The target is the archaeal DNA-directed RNA polymerase subunit Rpo5.

Target sequence: MTKKRFNILEHELVPEHVVLSKEEGERVLKMYNIDAQHLPKILTSDPVVKAIGAKKGDIIKVIRKSKTAEKAIAYRIVVEESGAVLKSRKS

Starting antibody Fv, numbered sequentially along each chain: VH: QVQLVQSGAEVKKPGASVKVSCKASGYIITDFDMNWMRQAPGQGLEWMGWISPDLGAIKYADKFQGRVTFTLDTSISTAYMELSRLRSDDTAVYYCARMLMFELPVLPYWGQGTLVTVSS VL: DVVMTQSPLSLPVTLGQPASISCRSSQSIVDSGGNTFLHWYLQKPGQSPQLLIYKISNRDSGVPDRFSGSGSGTDFTLKISRVEAEDVGVYYCMQFLEGTFTFGQGTKLEIK

This is the structural model for those sequences.
């Protein structure tokens, strides 16, 4: 119940996640003249990524409610854990 | 009630560095981009660049590339602009300003300005 | 690099008369999404700049309706239908294109 993490989740931990179309993603990157590889990363294994059906290479727009009632926006690029790299690292 | 409060005036010698602070209140500093501008006495406004937590990126205007550094200290809600190898023509009022939102790049909230004087 | 050119640079105006300030860009500032991020600021004496007009023609909250903005592509105009004493200061256009802001040189409005 305090685990009504809903207080936390609804305001801080459960922001809206929107998968951008390829065109929308390209527009965002071009608007600020940045590269997708410089975006903060989120893994295909992330529960939110799975829940919204996002795939490797998708750009996700994350919309949070700011404490000032403004909308705060962040972007993530969906990446995979490298299977080959992970196997060699796990050894 | 977004408010940006900058550090006080500074007097520097040529060749030194200056670090101007911009303390944000009324919002979480990592939720919006911060921009830096300057204005030499009697002259116009000049954009120096932005730091974007939204994009995990920093952009410096070409003129300042290699001499300016933007940082954030989120624990005290403060943005910093550091300019190195100062020259007399770096004498100016330096401003921070917050971006309205990612999709509408405009600067509605400005700090009060910080006068930096560079003289021998 | 986009260069923003304002004219005139000095604008003496009689109280109650109209004023017009031009801002011209060296290239189109319409971005790939069709947006034109062209804004106008007033810097009153001794103050920080304050936003007047954003995206060509939208007045910021609290800005009197005697201020209006127009234009497209490379040519933009700020108009004041009836100049008042509190309108004194320096007016700047500012644009955003592909990650970069650029200001015009400023137009100093004075009451003559």
């Amino acid at each position: 119940m305090t685990k009504k993490r809903f207080n936390i989740l609804e305001h801080e931990l459960v922001p809206e996640h929107v998968v951008l179309s390829k065109e929308e993603g390209e527009r965002v990157l071009k608007m600020y003249n940045i590269d997708a590889q410089h975006l903060p990363k989120i893994l295909t294994s992330d529960p939110v990524v799975k829940a919204i059906g996002a795939k490797k290479g998708d750009i996700i727009k994350v919309i949070r409610k700011s404490k000032t009632a403004e909308k705060a926006i962040a972007y993530r690029i969906v990446v995979e854990e490298s299977g080959a790299v992970l196997k060699s690292r796990k050894s | 009630q977004v408010q940006l409060v900058q550090s006080g005036a500074e007097v520097k010698k040529p060749g030194a560095s200056v670090k101007v602070s911009c303390k944000a209140s009324g919002y979480i500093i990592t939720d919006f981009d911060m921009n830096w501008m300057r204005q030499a006495p009697g002259q116009g406004l000049e954009w120096m660049g932005w730091i974007s937590p939204d994009l995990g990126a920093i952009k410096y205007a070409d003129k300042f590339q290699g001499r300016v550094t933007f940082t954030l200290d989120t624990s005290i809600s403060t943005a910093y602009m550091e300019l190195s190898r100062l020259r007399s023509d770096d004498t100016a009022v330096y401003y921070c300003a917050r971006m309205l939102m990612f999709e509408l790049p405009v600067l509605p909230y400005w700090g009060q300005g910080t006068l930096v004087t560079v003289s021998s | 690099d986009v260069v923003m050119t304002q004219s005139p640079l000095s604008l003496p105006v009689t109280l109650g008369q109209p004023a017009s300030i031009s801002c011209r860009s060296s290239q189109s500032i319409v971005d790939s999404g069709g947006n034109t991020f062209l804004h106008w600021y007033l810097q009153k004496p001794g103050q920080s700049p304050q936003l007047l007009i954003y995206k060509i023609s939208n007045r910021d909250s609290g800005v009197p309706d005697r201020f209006s903005g127009s234009g497209s592509g490379t040519d933009f105009t700020l108009k004041i239908s009836r100049v008042e004493a509190e309108d004194v200061g320096v007016y700047y256009c500012m644009q955003f294109l592909e990650g970069t802001f650029t200001f015009g040189q400023g137009t100093k409005l004075e009451i003559k």

All structures and outcomes described here are computational predictions, not measurements.

The first mutant carries heavy-chain Phe102Leu, in CDR-H3, which is predicted to help binding. The phenylalanine lies against target Val28, Tyr32 and Tyr75, and its backbone forms a hydrogen bond to Tyr32. Leucine keeps that bond and both tyrosine contacts while exchanging Val28 for Ile73. In CDR-H2, heavy-chain Asp54 gains a salt bridge with target Arg64, and heavy-chain Leu55 reaches target Tyr75. A smaller, branched side chain may let the loops settle more closely on this hydrophobic surface. The mutant becomes the running best.

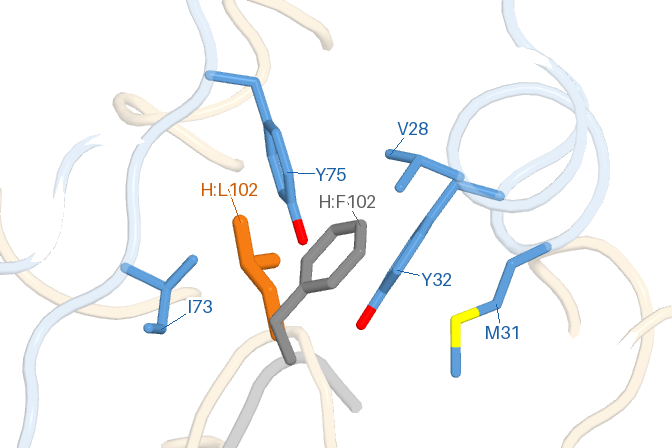
Heavy-chain Phe102Leu, with the old side chain in gray, the new one in orange, and target Val28, Tyr32, Ile73 and Tyr75 in blue. Dashes in these pictures mark polar contacts in a single prediction; the description keeps to bonds found in a majority of the models.

With light-chain Gly99Phe, in CDR-L3, predicted binding goes down sharply. The glycine makes a backbone-to-backbone hydrogen bond with target Met31, whereas the mutant cannot be placed on the target with confidence. Such a close approach of two backbones probably leaves no room for an aromatic ring. Glycine stays.

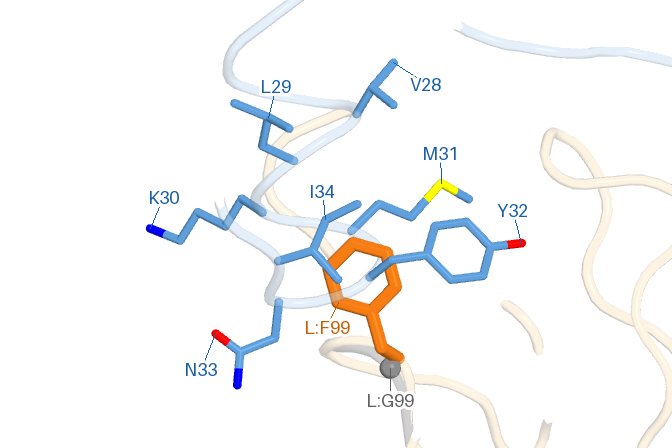
Light-chain Gly99Phe, overlaid on the earlier design's pose, with target residues Val28 to Ile34.

For light-chain Gly99Lys, we would expect binding to be far weaker than the running best's. Again, a defined backbone bond to target Met31 gives way to an uncertain binding mode. Lysine is flexible and charged, yet it fares as poorly as phenylalanine, which suggests that the difficulty lies in adding bulk here.

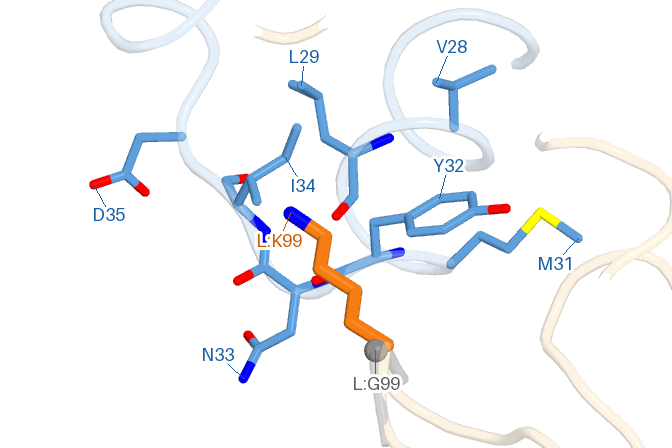
Light-chain Gly99Lys, overlaid on the earlier design's pose, near target Met31, Tyr32, Asn33 and Asp35.

According to the model, heavy-chain Glu103Tyr probably impairs recognition of the target severely. This CDR-H3 glutamate forms a salt bridge with target Lys61, and no reliable complex emerges once tyrosine replaces it. The substitution both removes a complementary charge and adds a large ring, so either change could be responsible.

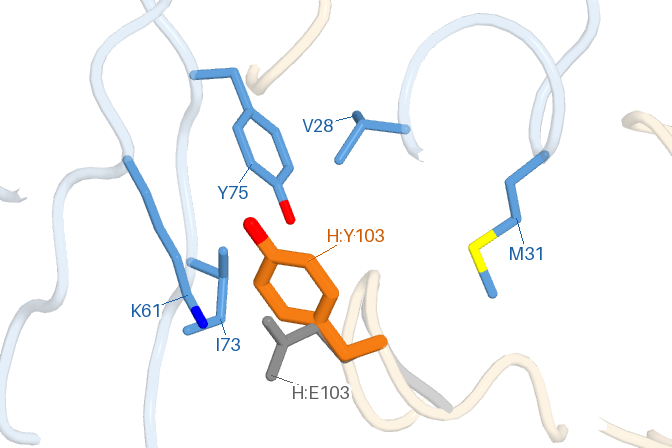
Heavy-chain Glu103Tyr, superimposed on the earlier design's pose, with target Met31, Lys61, Ile73 and Tyr75.

Following heavy-chain Glu103Leu, the antibody is expected to bind much less tightly. Leucine rests against target Met31 but cannot pair with Lys61. Its neighbors also suffer: heavy-chain Leu102 loses target Ile73, and heavy-chain Pro105 loses target Met31. Since aromatic and aliphatic replacements are both costly, the negative charge is probably what matters, and glutamate is retained.

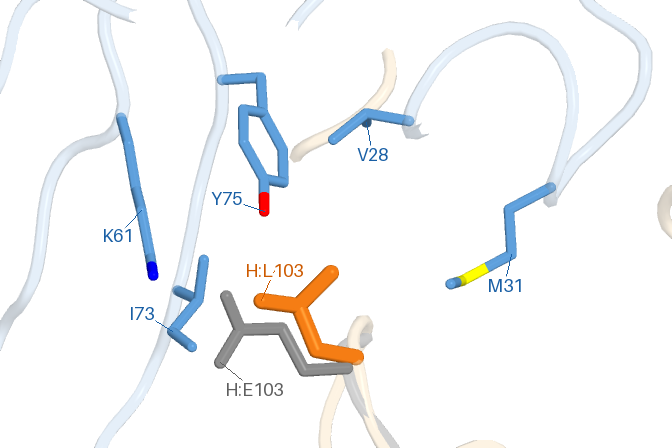
Heavy-chain Glu103Leu beside target Val28, Met31, Lys61, Ile73 and Tyr75.

The computed verdict on heavy-chain Leu55Tyr, in CDR-H2, is that it is strongly detrimental. Leucine nestles among target Tyr32, Ile34 and Tyr75, but the tyrosine mutant has no dependable orientation on the target. A plausible reading is that this hydrophobic patch cannot accommodate a longer, rigid side chain with a polar tip. Leucine remains.

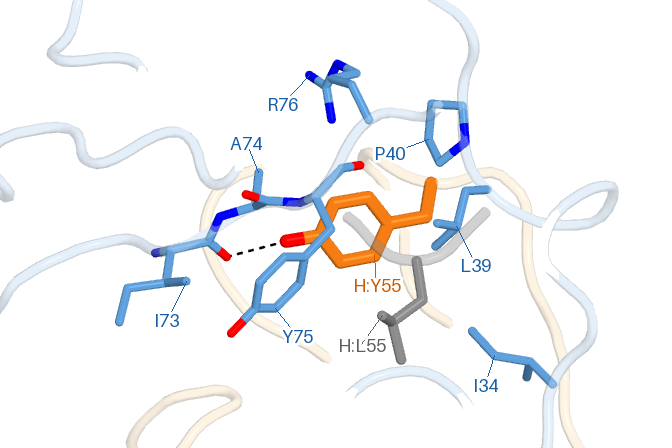
Heavy-chain Leu55Tyr with target Ile34, Leu39, Pro40 and Tyr75.

For this binder, heavy-chain Met101Asn is predicted to help binding. The CDR-H3 methionine only grazes target Tyr32 and Lys71, while asparagine sits against Ile73. Nearby, heavy-chain Glu103 gains a salt bridge with target Lys71 and a contact with Ile73. Heavy-chain Lys59 also gains a hydrogen bond to the backbone of target Asn33. The benefit may therefore be largely indirect, with a compact polar residue allowing other side chains to engage. This mutant, which also carries Phe102Leu, becomes the running best.

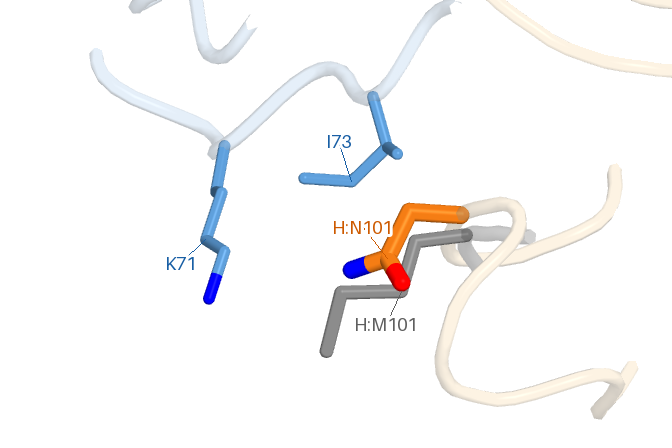
Heavy-chain Met101Asn next to target Lys71 and Ile73.

With heavy-chain Asn101Tyr, modelled binding drops steeply. Tyrosine still contacts target Ile73, and heavy-chain Glu103 acquires a hydrogen bond to target Tyr75. However, that glutamate loses its salt bridge with target Lys71, heavy-chain Leu102 leaves target Ile73, and heavy-chain Lys59 releases target Asn33. The ring appears to keep its own contact at the expense of the surrounding ones, and asparagine stays.

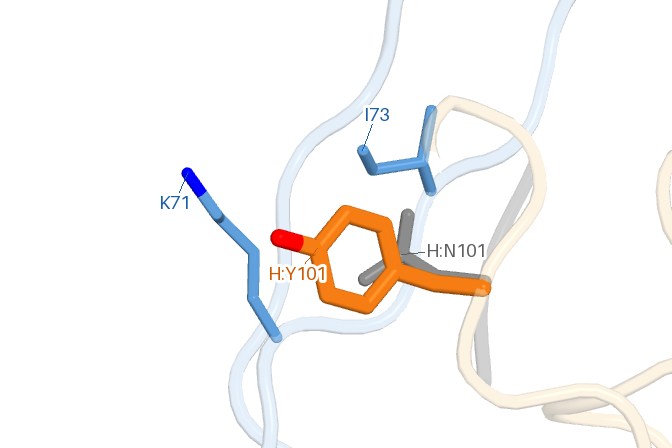
Heavy-chain Asn101Tyr with target Lys71 and Ile73.

For light-chain Gly99Glu, we would expect much weaker binding than the running best's. Where glycine bonds to the backbone of target Met31, glutamate yields no trustworthy arrangement of the complex. Aromatic, basic and acidic replacements have now all done badly. This points to a need for glycine's small size or its unusual backbone freedom, although the uncertain structures cannot distinguish the two.

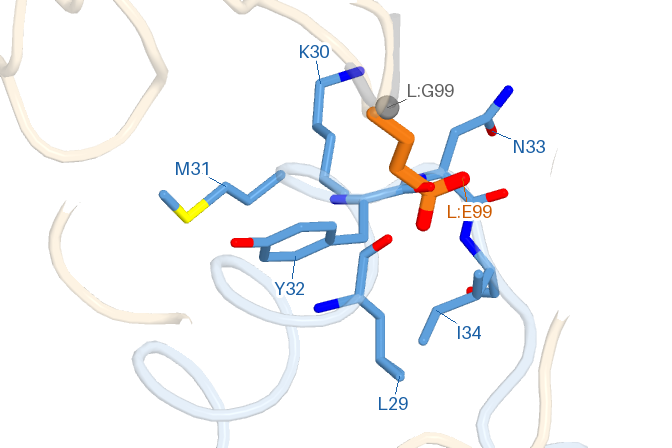
Light-chain Gly99Glu, overlaid on the earlier design's pose, with target residues Leu29 to Ile34.

In the model, heavy-chain Trp50Tyr probably leaves recognition of the target intact. The CDR-H2 tryptophan presses against target Tyr32, which the smaller tyrosine scarcely reaches. Heavy-chain Lys59 loses its bond to target Asn33, while heavy-chain Asn101 gains one to the backbone of target Lys71. These changes may offset each other. With no clear advantage to tyrosine, the running best keeps tryptophan.

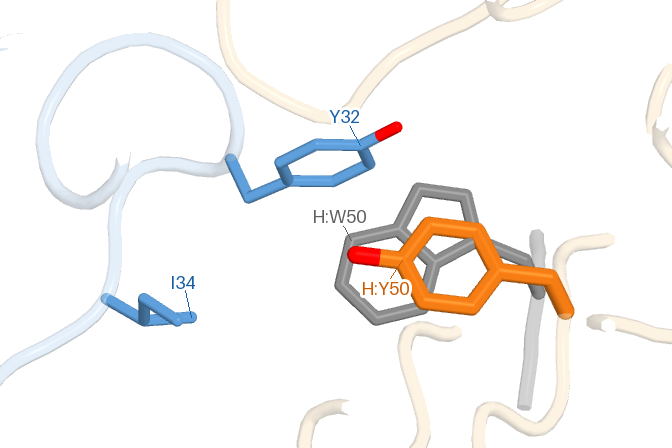
Heavy-chain Trp50Tyr beside target Tyr32 and Ile34.

After light-chain Glu98Ile, the antibody is predicted to bind about as tightly as the running best. This CDR-L3 glutamate forms a salt bridge with target Lys30 and a backbone hydrogen bond with Met31, and isoleucine trades these for packing against Asn33. Light-chain Ser32 also loses target Lys30, and heavy-chain Lys59 loses target Asn33. The contacts do not readily explain why these losses cost so little. The substitution is not carried forward.

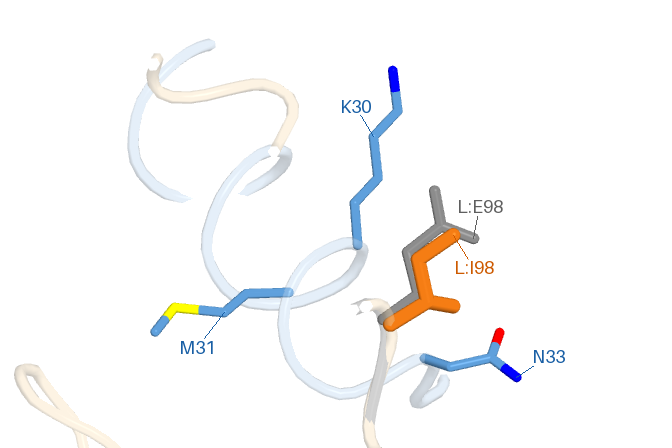
Light-chain Glu98Ile with target Lys30, Met31 and Asn33.

Light-chain Ser32Val, in CDR-L1, is computed to be inconsequential. Serine touches target Lys30, and valine extends the contact to Arg27. Both are flexible, charged residues on a target helix, so a little more nonpolar surface against them may be worth little. The running best is unchanged.

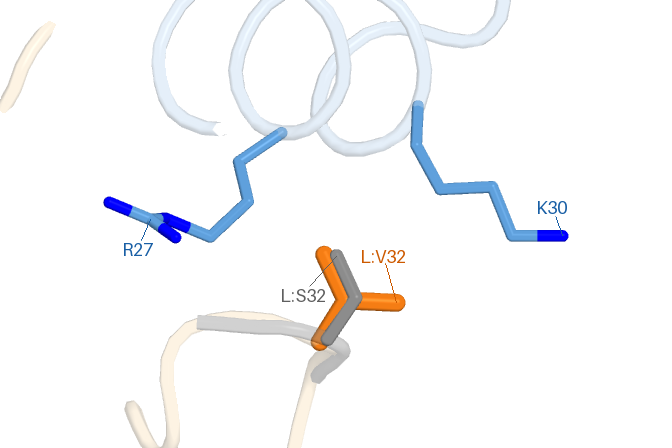
Light-chain Ser32Val near target Arg27 and Lys30.

Heavy-chain Phe32Tyr, in CDR-H1, is predicted to be neutral for binding. Phenylalanine lies against target Ser66, Lys71 and Ala72. Tyrosine gives up Lys71 but adds hydrogen bonds to Ser66 and the backbone of Glu70. A hydroxyl must shed water to bond at an interface, which may explain why the new bonds bring no net gain. Phenylalanine is kept.

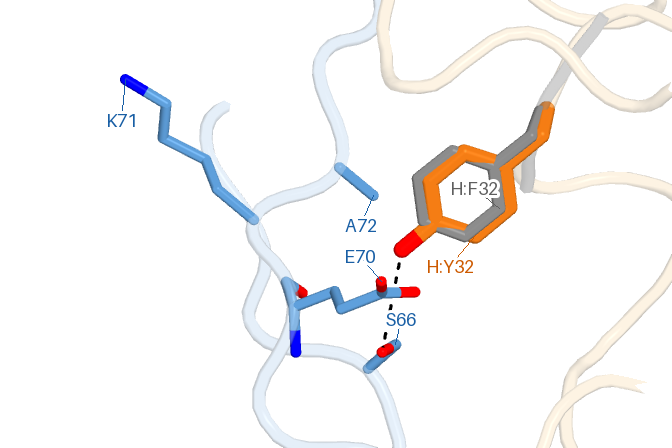
Heavy-chain Phe32Tyr with target Ser66, Glu70, Lys71 and Ala72.

With heavy-chain Asn101Glu, predicted binding stays about where it is. Glutamate only brushes target Tyr32, Lys71 and Ile73, giving up asparagine's firmer contact with Ile73, while heavy-chain Phe32 picks up target Glu70. Tyrosine kept the Ile73 contact and did far worse, so that contact is unlikely to decide matters. What asparagine and glutamate seem to share is a modestly sized polar side chain that lets heavy-chain Glu103 pair with target Lys71. Asparagine remains in the running best.

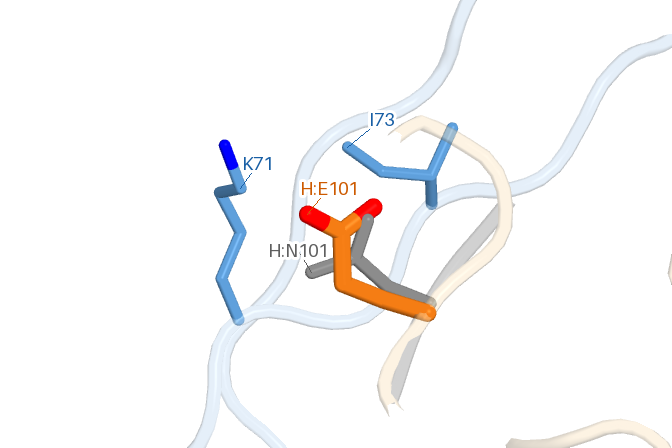
Heavy-chain Asn101Glu beside target Lys71 and Ile73.

For heavy-chain Asp54Gly, in CDR-H2, we would expect binding to be stronger than the running best's. Aspartate forms a salt bridge with target Arg64 and touches Ala74. Glycine instead makes a backbone-to-backbone hydrogen bond with Tyr75 on a target strand, and heavy-chain Phe32 gains a contact with target Glu70. The starting design makes the same backbone bond with aspartate, so glycine is not required for it, but its flexibility may make the bond easier to form in the altered interface. This mutant becomes the running best.

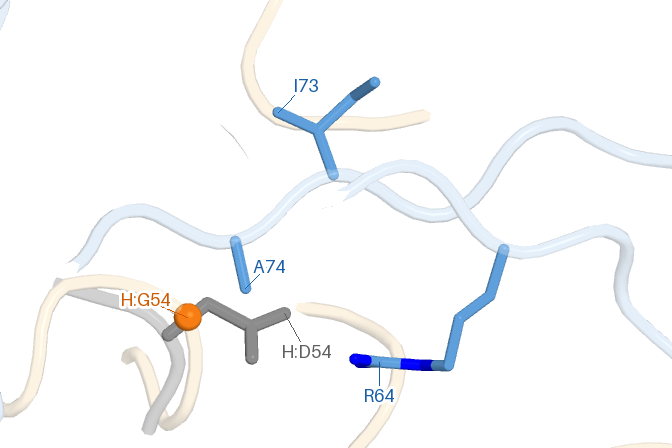
Heavy-chain Asp54Gly with target Arg64, Ile73 and Ala74.

According to the model, heavy-chain Arg98Tyr probably impairs recognition of the target. The arginine, at the base of CDR-H3, forms a salt bridge with target Glu70. Tyrosine finds no consistent partner on the target, and heavy-chain Phe32 loses its contact with target Lys71. Loss of the charge pair is the likely cause, and arginine is retained.

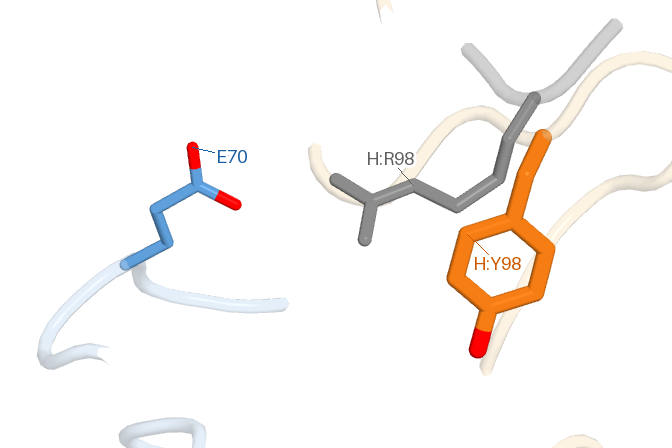
Heavy-chain Arg98Tyr near target Glu70.

The best design overall is heavy-chain Asp54Gly/Met101Asn/Phe102Leu, with the light chain unchanged. It is predicted to bind far better than the starting design, and its interface is modelled with confidence.

Final sequence: VH: QVQLVQSGAEVKKPGASVKVSCKASGYIITDFDMNWMRQAPGQGLEWMGWISPGLGAIKYADKFQGRVTFTLDTSISTAYMELSRLRSDDTAVYYCARMLNLELPVLPYWGQGTLVTVSS VL: DVVMTQSPLSLPVTLGQPASISCRSSQSIVDSGGNTFLHWYLQKPGQSPQLLIYKISNRDSGVPDRFSGSGSGTDFTLKISRVEAEDVGVYYCMQFLEGTFTFGQGTKLEIK

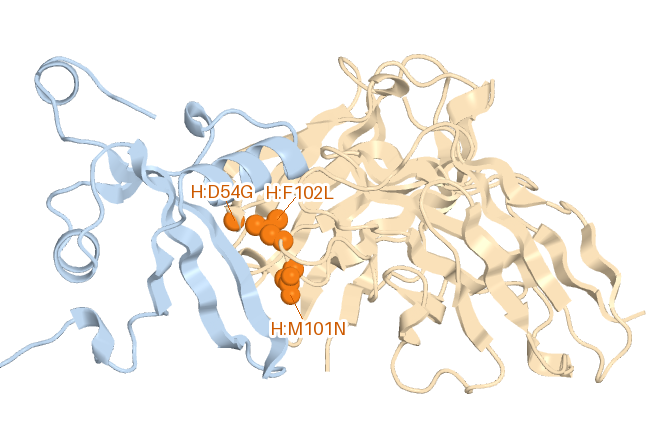
The final complex, with the target in pale blue, the antibody in pale orange and heavy-chain Asp54Gly/Met101Asn/Phe102Leu as orange spheres.

Against Rpo5, the predictions favor a hydrophobic center bordered by complementary charges. Heavy-chain Leu55 and Leu102 together cover target Tyr32, Ile34, Ile73 and Tyr75, and at each position leucine is preferred to the aromatic residue compared with it. Light-chain Phe37 and Phe96 and heavy-chain Pro105 cover target Met31, although these positions were not varied. The charges most worth preserving are an acid at heavy-chain 103, facing target Lys61 and Lys71, and arginine at heavy-chain 98, facing target Glu70. Heavy-chain Asp31, also untested, pairs with target Arg64.

Glycine is favored at light-chain 99 and heavy-chain 54, where the antibody backbone bonds to that of target Met31 and Tyr75, respectively. Heavy-chain 101 does best with a polar residue of modest size, either asparagine or glutamate. Heavy-chain 32 and 50 and light-chain 32 and 98 tolerate the substitutions tried without benefiting from them. The changes to avoid, on these predictions, are a bulky side chain at light-chain 99, an aromatic ring at heavy-chain 55, 101 or 102, and loss of the charge at heavy-chain 98 or 103.